The binder, a nanobody, covers a surface of the Anaplasma periplasmic divalent cation tolerance protein CutA where strands bearing aromatic side chains meet the end of a helix and the loop that follows it. Structures and binding effects are all model predictions here, and experiments might show otherwise.

Target sequence: MEDGLSVVYATFPDYDTAYKIGSSLLRDGVVACVNIFCNVTSMYMWDEEMHTGEECVAVMKTVKSLGEEAINRILEQHPYDIPALFSVDAERCSPAFLEWVALRTGAAVPPEKPIDKP

Starting nanobody, numbered sequentially: QVQLQESGGGLVQAGGSLRLSCAASGHTLRTYNMGWFRQAPGKEREFVGAILWNRDYTSYADSVKDRFTISRDNAKNTVYLEMNNLKPEDTAVYYCAALRPNFNKLPEELEPAYWGQGTQVTVSS

Predicted starting complex, target first:
Amino acid sequence: MEDGLSVVYATFPDYDTAYKIGSSLLRDGVVACVNIFCNVTSMYMWDEEMHTGEECVAVMKTVKSLGEEAINRILEQHPYDIPALFSVDAERCSPAFLEWVALRTGAAVPPEKPIDKP
Amino acid sequence: QVQLQESGGGLVQAGGSLRLSCAASGHTLRTYNMGWFRQAPGKEREFVGAILWNRDYTSYADSVKDRFTISRDNAKNTVYLEMNNLKPEDTAVYYCAALRPNFNKLPEELEPAYWGQGTQVTVSS
């Protein structure tokens, strides 16, 4: 297996938005799994003022070859004008998890019989 | 420097439809998110809906959701507001606005930078 793991980080205004967009990518096989963290404090400077708000973060796992597609798909549906949205390639990943991610996203050919259970 | 001109307003009976246009100068639609606002007599100007500049994401006020549709034609540098099933409460001057881009902001939270002159919509009962 020559592909690697990519982790996509995205912020959202609320849980329902993160769930809807994350579910869309899951159904299309663009990402293998999603963690959603809510009650996240967002802090940033804009126009010389500190802004503070509450939002949700989704952490999505996919293969490196799908990272750009995942980002583009999230952006198309994203309600923020300019969201915090990027990916990070993992330097190391446990082999069984990487293999599972590759199968779920269609980046790997399944063996003649399934090797995992739903 | 940004110039916005609305058109398409007029008198329509309740239940009718109307389509407003907003002609924008230069490369406005490739730089700014675009919004529609309205101001009824004796009331403050209120958000109607918006479309984000680099994609077709739209957001609407609850009062017009499912009745109004915003679209754009980048080749004609024009934004549209299609209004269906109009009610007397929709009577207002409708304004097009160019909205400042901003981090972590919903379309209804974006600050207008430039306004059009407005077009009157009157819905009779």
């Amino acid at each position: 297996m020559e592909d690697g793991l990519s982790v996509v980080y995205a912020t959202f205004p609320d849980y329902d938005t993160a769930y809807k967009i994350g579910s869309s990518l899951l159904r299309d096989g663009v990402v293998a799994c999603v963690n959603i963290f809510c009650n996240v404090t967002s802090m940033y400077m804009w126009d010389e003022e500190m802004h503070t708000g509450e939002e949700c973060v989704a952490v999505m796992k996919t293969v490196k070859s799908l990272g750009e597609e995942a980002i583009n798909r999230i952006l198309e549906q994203h309600p923020y004008d300019i969201p915090a949205l990027f990916s990070v390639d993992a330097e190391r990943c446990s082999p069984a998890f990487l293999e599972w991610v590759a199968l779920r996203t269609g980046a790997a050919v399944p063996p003649e019989k399934p090797i995992d259970k739903p | 420097q940004v110039q916005l001109q609305e058109s398409g307003g007029g008198l329509v009976q309740a239940g009718g439809s109307l389509r407003l246009s907003c002609a924008a100068s230069g490369h406005t639609l490739r730089t700014y998110n675009m919004g529609w606002f309205r101001q009824a007599p004796g009331k403050e100007r209120e958000f109607v809906g918006a479309i984000l500049w680099n994609r077709d994401y739209t957001s609407y006020a609850d009062s017009v959701k499912d009745r109004f549709t915003i679209s754009r034609d980048n080749a004609k540098n024009t934004v549209y507001l299609e209004m269906n099933n109009l009610k007397p409460e929709d009577t207002a001057v409708y304004y097009c606005a160019a909205l400042r881009p901003n981090f972590n902001k919903l379309p209804e939270e974006l600050e207008p930078a430039y306004w059009g002159q407005g077009t009157q919509v009157t819905v009779s009962s």

Target D81, in that loop, is surrounded by binder N33 of CDR1, L52 of CDR2 and several CDR3 residues. Binder R55 and Y57 of CDR2 cover target L75 to Y80, while CDR3 reaches across to target S42, Y44, W46 and E55. Each variant is made from the best design so far, the working design, and compared with it.

Following N to S at position 33 and F to P at position 103, the complex shows impaired predicted binding. Binder N33 originally hydrogen-bonds to target D81, and F103 rests against target Y44, I82 and A84. The variant cannot be placed reliably on the target, so its contacts offer no explanation.

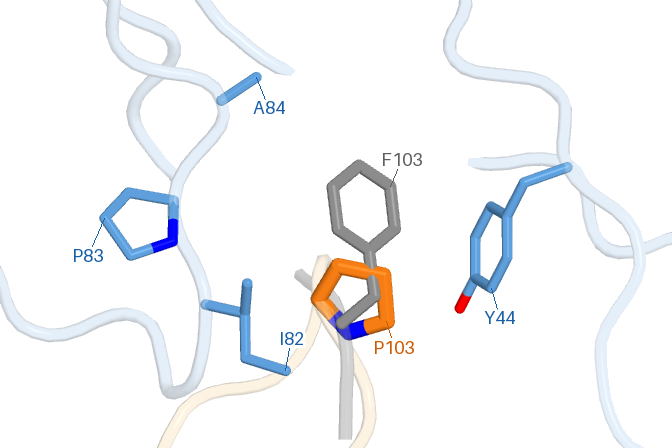
F to P at position 103, with the old side chain gray, the new one orange and target Y44, I82, P83 and A84 blue. These views use one predicted model apiece and draw its polar contacts as dashes; the text goes by what most predictions agree on, which may be fewer bonds.

Predicted binding after P to E at position 101 and F to K at position 103 is much weaker. These CDR3 residues start out near target I82, with P101 also grazing target D81. No dependable complex emerges, but an acid beside D81 and a charge on a hydrophobic patch are both plausible liabilities.

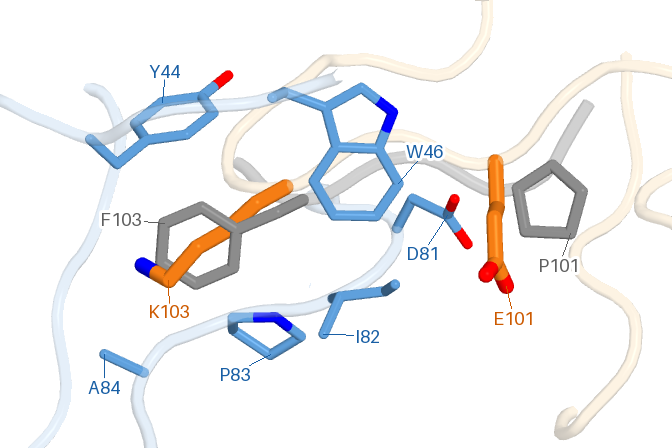
P to E at position 101 and F to K at position 103, with target Y44, W46, D81 and I82.

The variant with N to Y at position 102, N to K at position 104 and K to A at position 105 roughly keeps its predicted affinity. Binder Y102 still touches target W46 but loses the hydrogen bond to it. K104 retains the hydrogen bond to target S42 and replaces the one to E55 with a salt bridge. A105 preserves the backbone bond to target D81, which needs no particular side chain. Gains and losses may cancel, and the starting design stays.

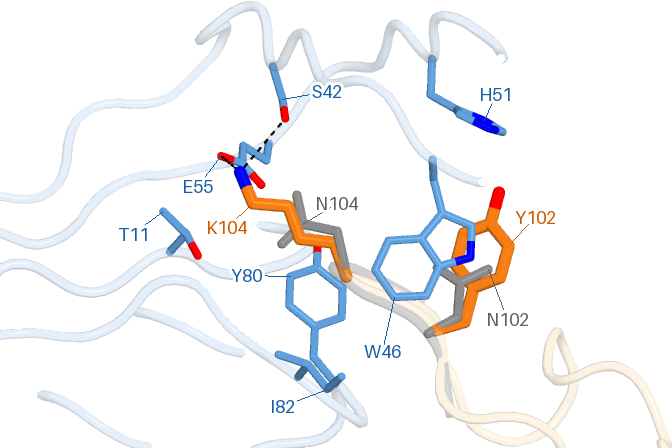
N to Y at position 102 and N to K at position 104, with target S42, W46, E55 and Y80.

Combining N to S at position 33 with N to R at position 102 seems, in the model, to help binding. The smaller S33 still hydrogen-bonds to target D81. Binder R102 gives up the hydrogen bond to target W46 but stays against its ring and adds a backbone bond to I82, while binder R100 also reaches W46. Arginine can suit an aromatic face, although neither replacement is tested alone. Both enter the working design.

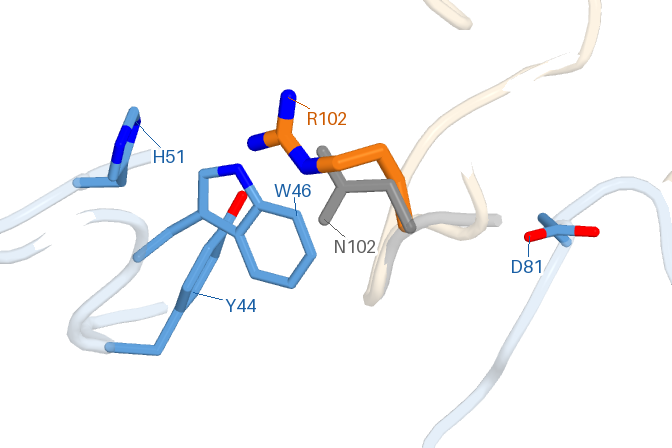
N to R at position 102, with target Y44, W46, H51 and D81.

Replacing L with G at position 106 hardly moves predicted binding. Binder L106 lies against target P13, P79 and Y80, whereas glycine only brushes P79 and Y80. Binder F103 gains contact with target W46, and binder E111 approaches the like-charged target D47. The leucine appears dispensable, but the replacement is not retained.

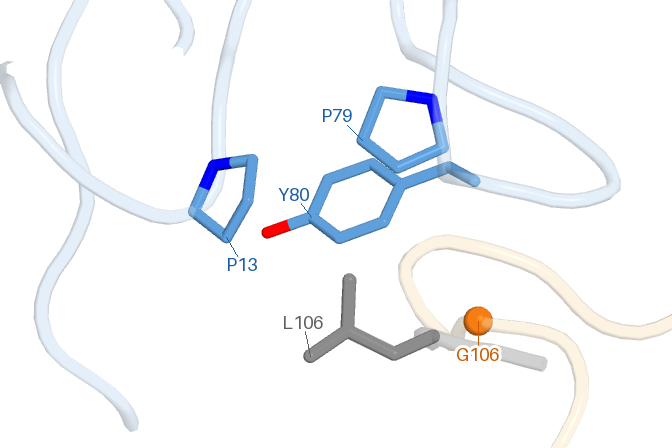
L to G at position 106, with target P13, P79 and Y80.

Following L to F at position 110, the modelled complex shows impaired binding. Both CDR3 side chains lean on target D81, so the larger ring finds no new partner. Binder E111 again nears target D47, but it does so harmlessly in the preceding variant, leaving the loss poorly explained by the contacts.

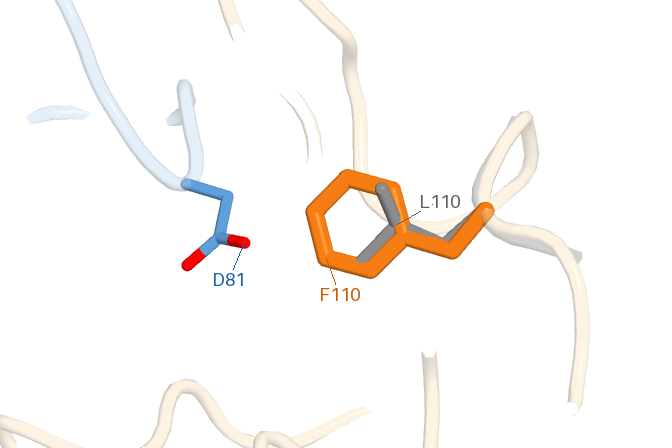
L to F at position 110, with target D81.

Computed binding after L to Y at position 52 and P to F at position 101 is about the same. Binder Y52 extends the leucine's contact with target D81 to P79 and Y80 and hydrogen-bonds to the loop backbone, while F101 settles against target I82. However, binder S33 loses its bond to D81 and binder R100 leaves target W46, possibly offsetting the gains. The working design is unchanged.

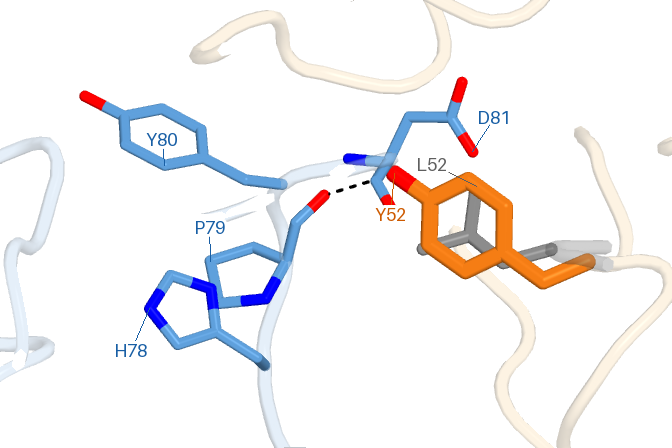
L to Y at position 52, with target H78, P79, Y80 and D81.

The variant with F to I at position 103 and L to V at position 106 loses predicted affinity. Binder I103 trades target A84 for W46, and V106 no longer reaches target P79. Binder R100 also leaves W46, and binder N104 loses its bond to target E55. Since glycine is tolerated at 106, a shorter side chain there is an unlikely cause, and the branched residues may instead shift CDR3 unfavorably.

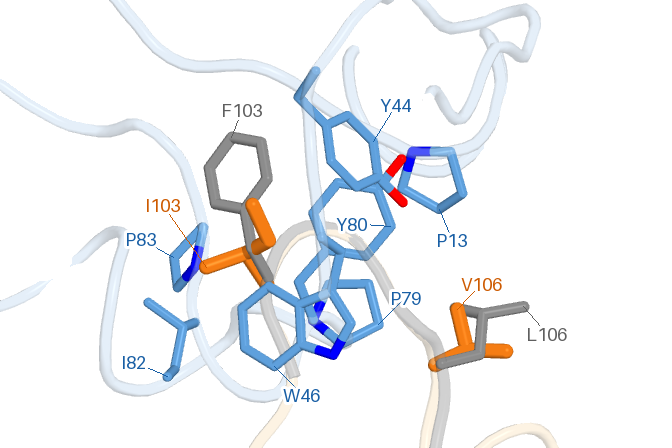
F to I at position 103 and L to V at position 106, with target P13, Y44, W46 and P79.

Pairing S to Y at position 33 with N to H at position 104 seems to hurt modelled binding severely. The original residues supply hydrogen bonds, binder S33 to target D81 and binder N104 to target S42 and E55. Rings may fit these polar sites poorly, but the new complex is too uncertain to show this.

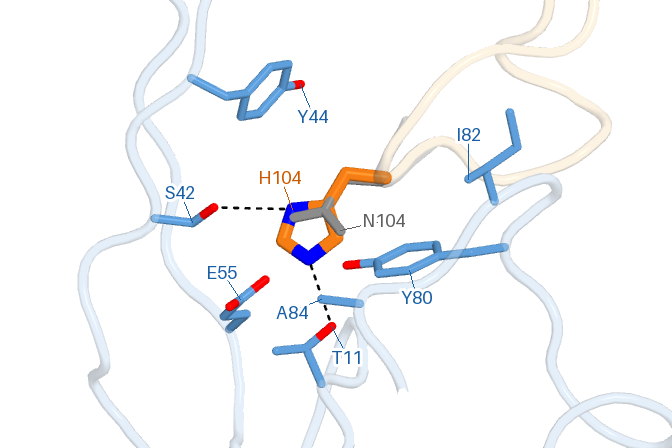
N to H at position 104, with target S42, Y44, E55 and Y80.

Introducing S to E at position 33 and L to P at position 110 greatly impairs predicted binding. Both original residues contact target D81, and the variant has no trustworthy binding geometry. Glutamate would put a negative charge where serine bonds to that acid, so repulsion is a reasonable guess, though proline could also distort CDR3.

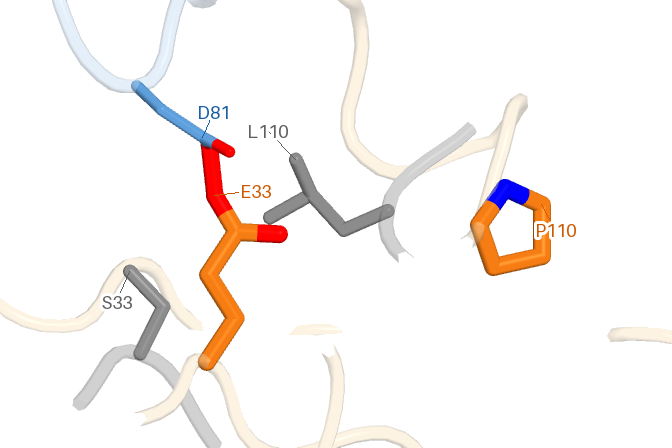
S to E at position 33 and L to P at position 110, with target D81.

Following F to W at position 103 and N to D at position 104, the complex shows reduced computed binding. Binder W103 keeps target Y44 and A84 but loses I82, and binder R100 leaves target W46. D104 bonds to target T11 and the A84 backbone in place of S42, E55 and the I82 backbone. Its negative charge sits close to E55, which probably contributes to the loss.

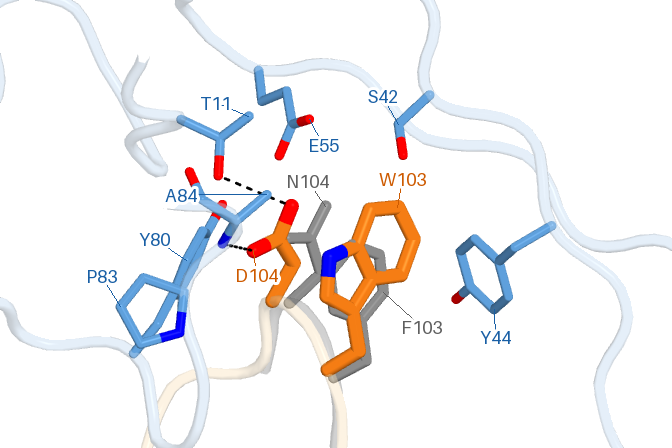
F to W at position 103 and N to D at position 104, with target T11, S42, Y44 and E55.

Predicted binding after R to H at position 102 is essentially the same. Histidine keeps the contact with target W46 and the backbone bond to D81, adds Y44 and drops the backbone bond to I82. Binder F103 gains contacts with Y44 and W46 as binder R100 leaves W46. The site apparently accepts either flat group, and R102 stays.

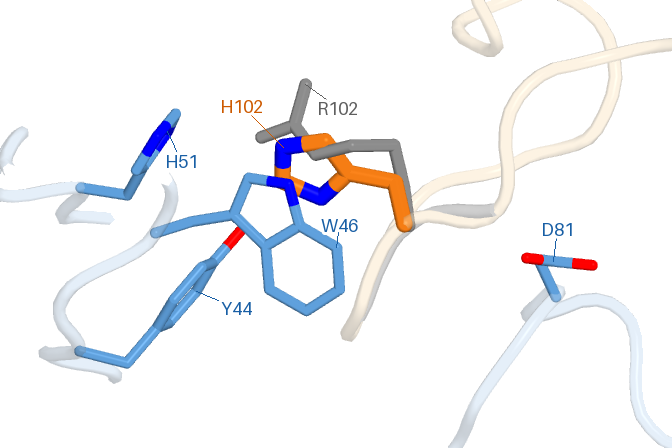
R to H at position 102, with target Y44, W46, H51 and D81.

The variant with W to R at position 53 gains predicted affinity. This CDR2 tryptophan has no steady contact with the target, and arginine only skims target D81 and I82. So light a contact explains little, but a positive charge near D81 may provide attraction at a distance. R53 joins the working design.

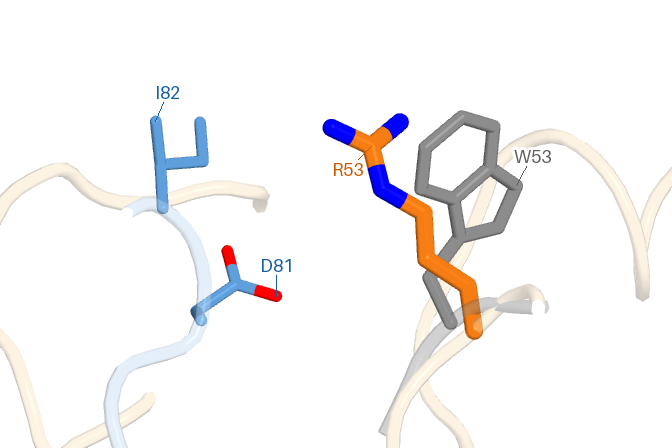
W to R at position 53, with target D81 and I82.

Together, L to W at position 52, F to L at position 103 and N to L at position 104 seem to hurt computed binding badly. Binder W52 spreads over target P79 to D81, L103 meets target Y44, W46 and I82, and binder R53 forms a salt bridge with D81. Yet L104 cannot hydrogen-bond to target S42 or E55, and binder S33 loses its bond to D81. The added contact apparently fails to make up for leaving these polar groups without their partners.

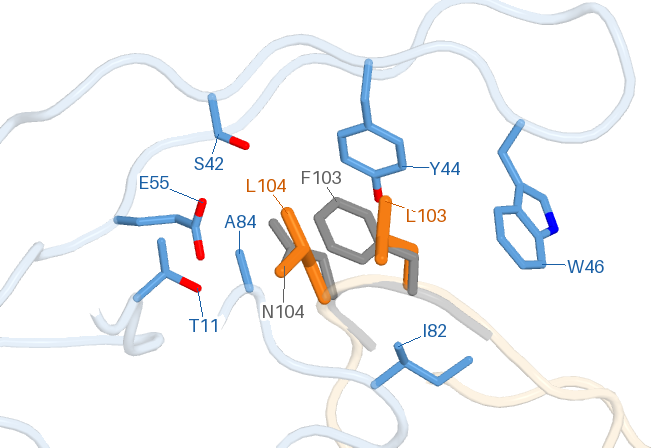
F to L at position 103 and N to L at position 104, with target S42, Y44, W46 and E55.

Introducing F to P at position 103, L to G at position 106 and P to G at position 107 improves predicted binding. Binder P103 exchanges target I82 and A84 for W46, staying against Y44 and bonding to it through the backbone. The glycines touch the target loop only lightly. Binder R53 now forms a salt bridge with target D81 and contacts I82, and binder L52 reaches P79, although N104 loses its bonds to E55 and I82, and R55 its bond to the D81 backbone. The glycines may let CDR3 settle around a proline that accompanies a loss in the first variant, but the surrounding sequence differs in other ways too. All three replacements are carried forward.

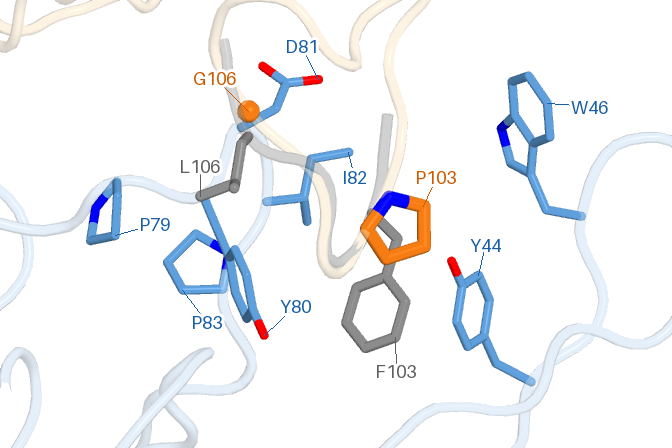
F to P at position 103 and L to G at position 106, with target Y44, W46, P79 and Y80.

Modelled binding after S to Y at position 33 and Y to H at position 57 is far weaker. Binder S33 bonds to target D81 and Y57 covers target Q77, H78 and P79, but the variant's own contacts cannot be established. Both variants carrying Y33 fare very poorly, which suggests crowding near D81 without clearing H57.

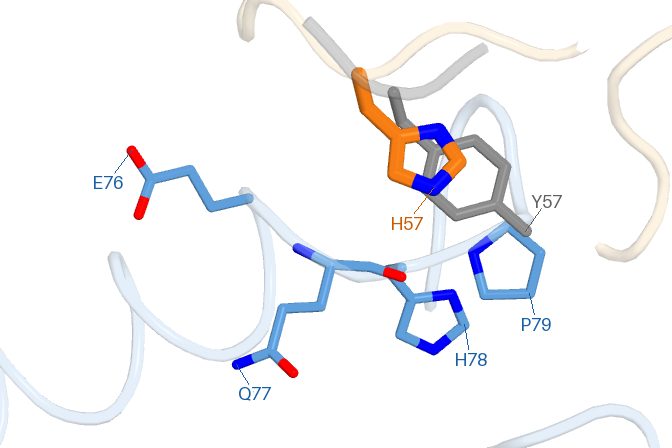
Y to H at position 57, with target E76, Q77, H78 and P79.

The variant with Y to L at position 57 and R to Y at position 102 loses much of its predicted affinity. Binder L57 touches only target H78, abandoning Q77 and P79. Y102 stays against target W46 and hydrogen-bonds to Y44 instead of H51, while binder P103 loses its W46 contact and Y44 bond, and L52 leaves target D81. Because Y102 appears in an earlier neutral variant, the missing ring at 57 is the likelier cause, though it is not isolated.

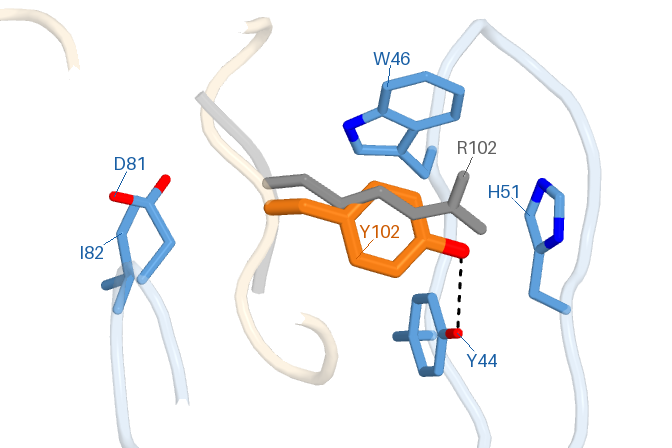
R to Y at position 102, with target Y44, W46, H51 and D81.

The best design carries S33, R53, R102, P103, G106 and G107. It is predicted to bind far better than the start, with moderate confidence in the modelled interface.

Final nanobody: QVQLQESGGGLVQAGGSLRLSCAASGHTLRTYSMGWFRQAPGKEREFVGAILRNRDYTSYADSVKDRFTISRDNAKNTVYLEMNNLKPEDTAVYYCAALRPRPNKGGEELEPAYWGQGTQVTVSS

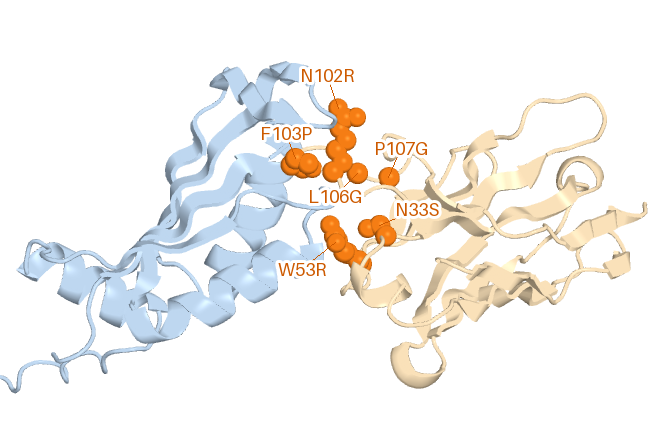
The whole final complex, with the target pale blue, the binder pale orange and side chains that differ from the start as orange spheres.

The predictions favor a binder that surrounds target D81 with a small hydrogen-bond donor at position 33, arginine at 53, leucine at 110 and the backbone of 102 and 105. At the end of the target helix, they favor keeping binder R55, which bonds to the target backbone and is never varied, and the broad ring of Y57. Target Y44 and W46 suit arginine or histidine at binder position 102 and proline at 103, the latter favored only alongside glycines at 106 and 107. Target S42 and E55 appear to want a donor such as asparagine or lysine at binder position 104.

The predictions disfavor acids near target D81 or E55, tyrosine at binder position 33, phenylalanine at 110, leucine or histidine at 104 and smaller side chains at 57, though most of this evidence comes from combined replacements. Extra hydrophobic contact brings no predicted gain in the variants where it comes at the cost of the hydrogen bond from binder S33 to target D81.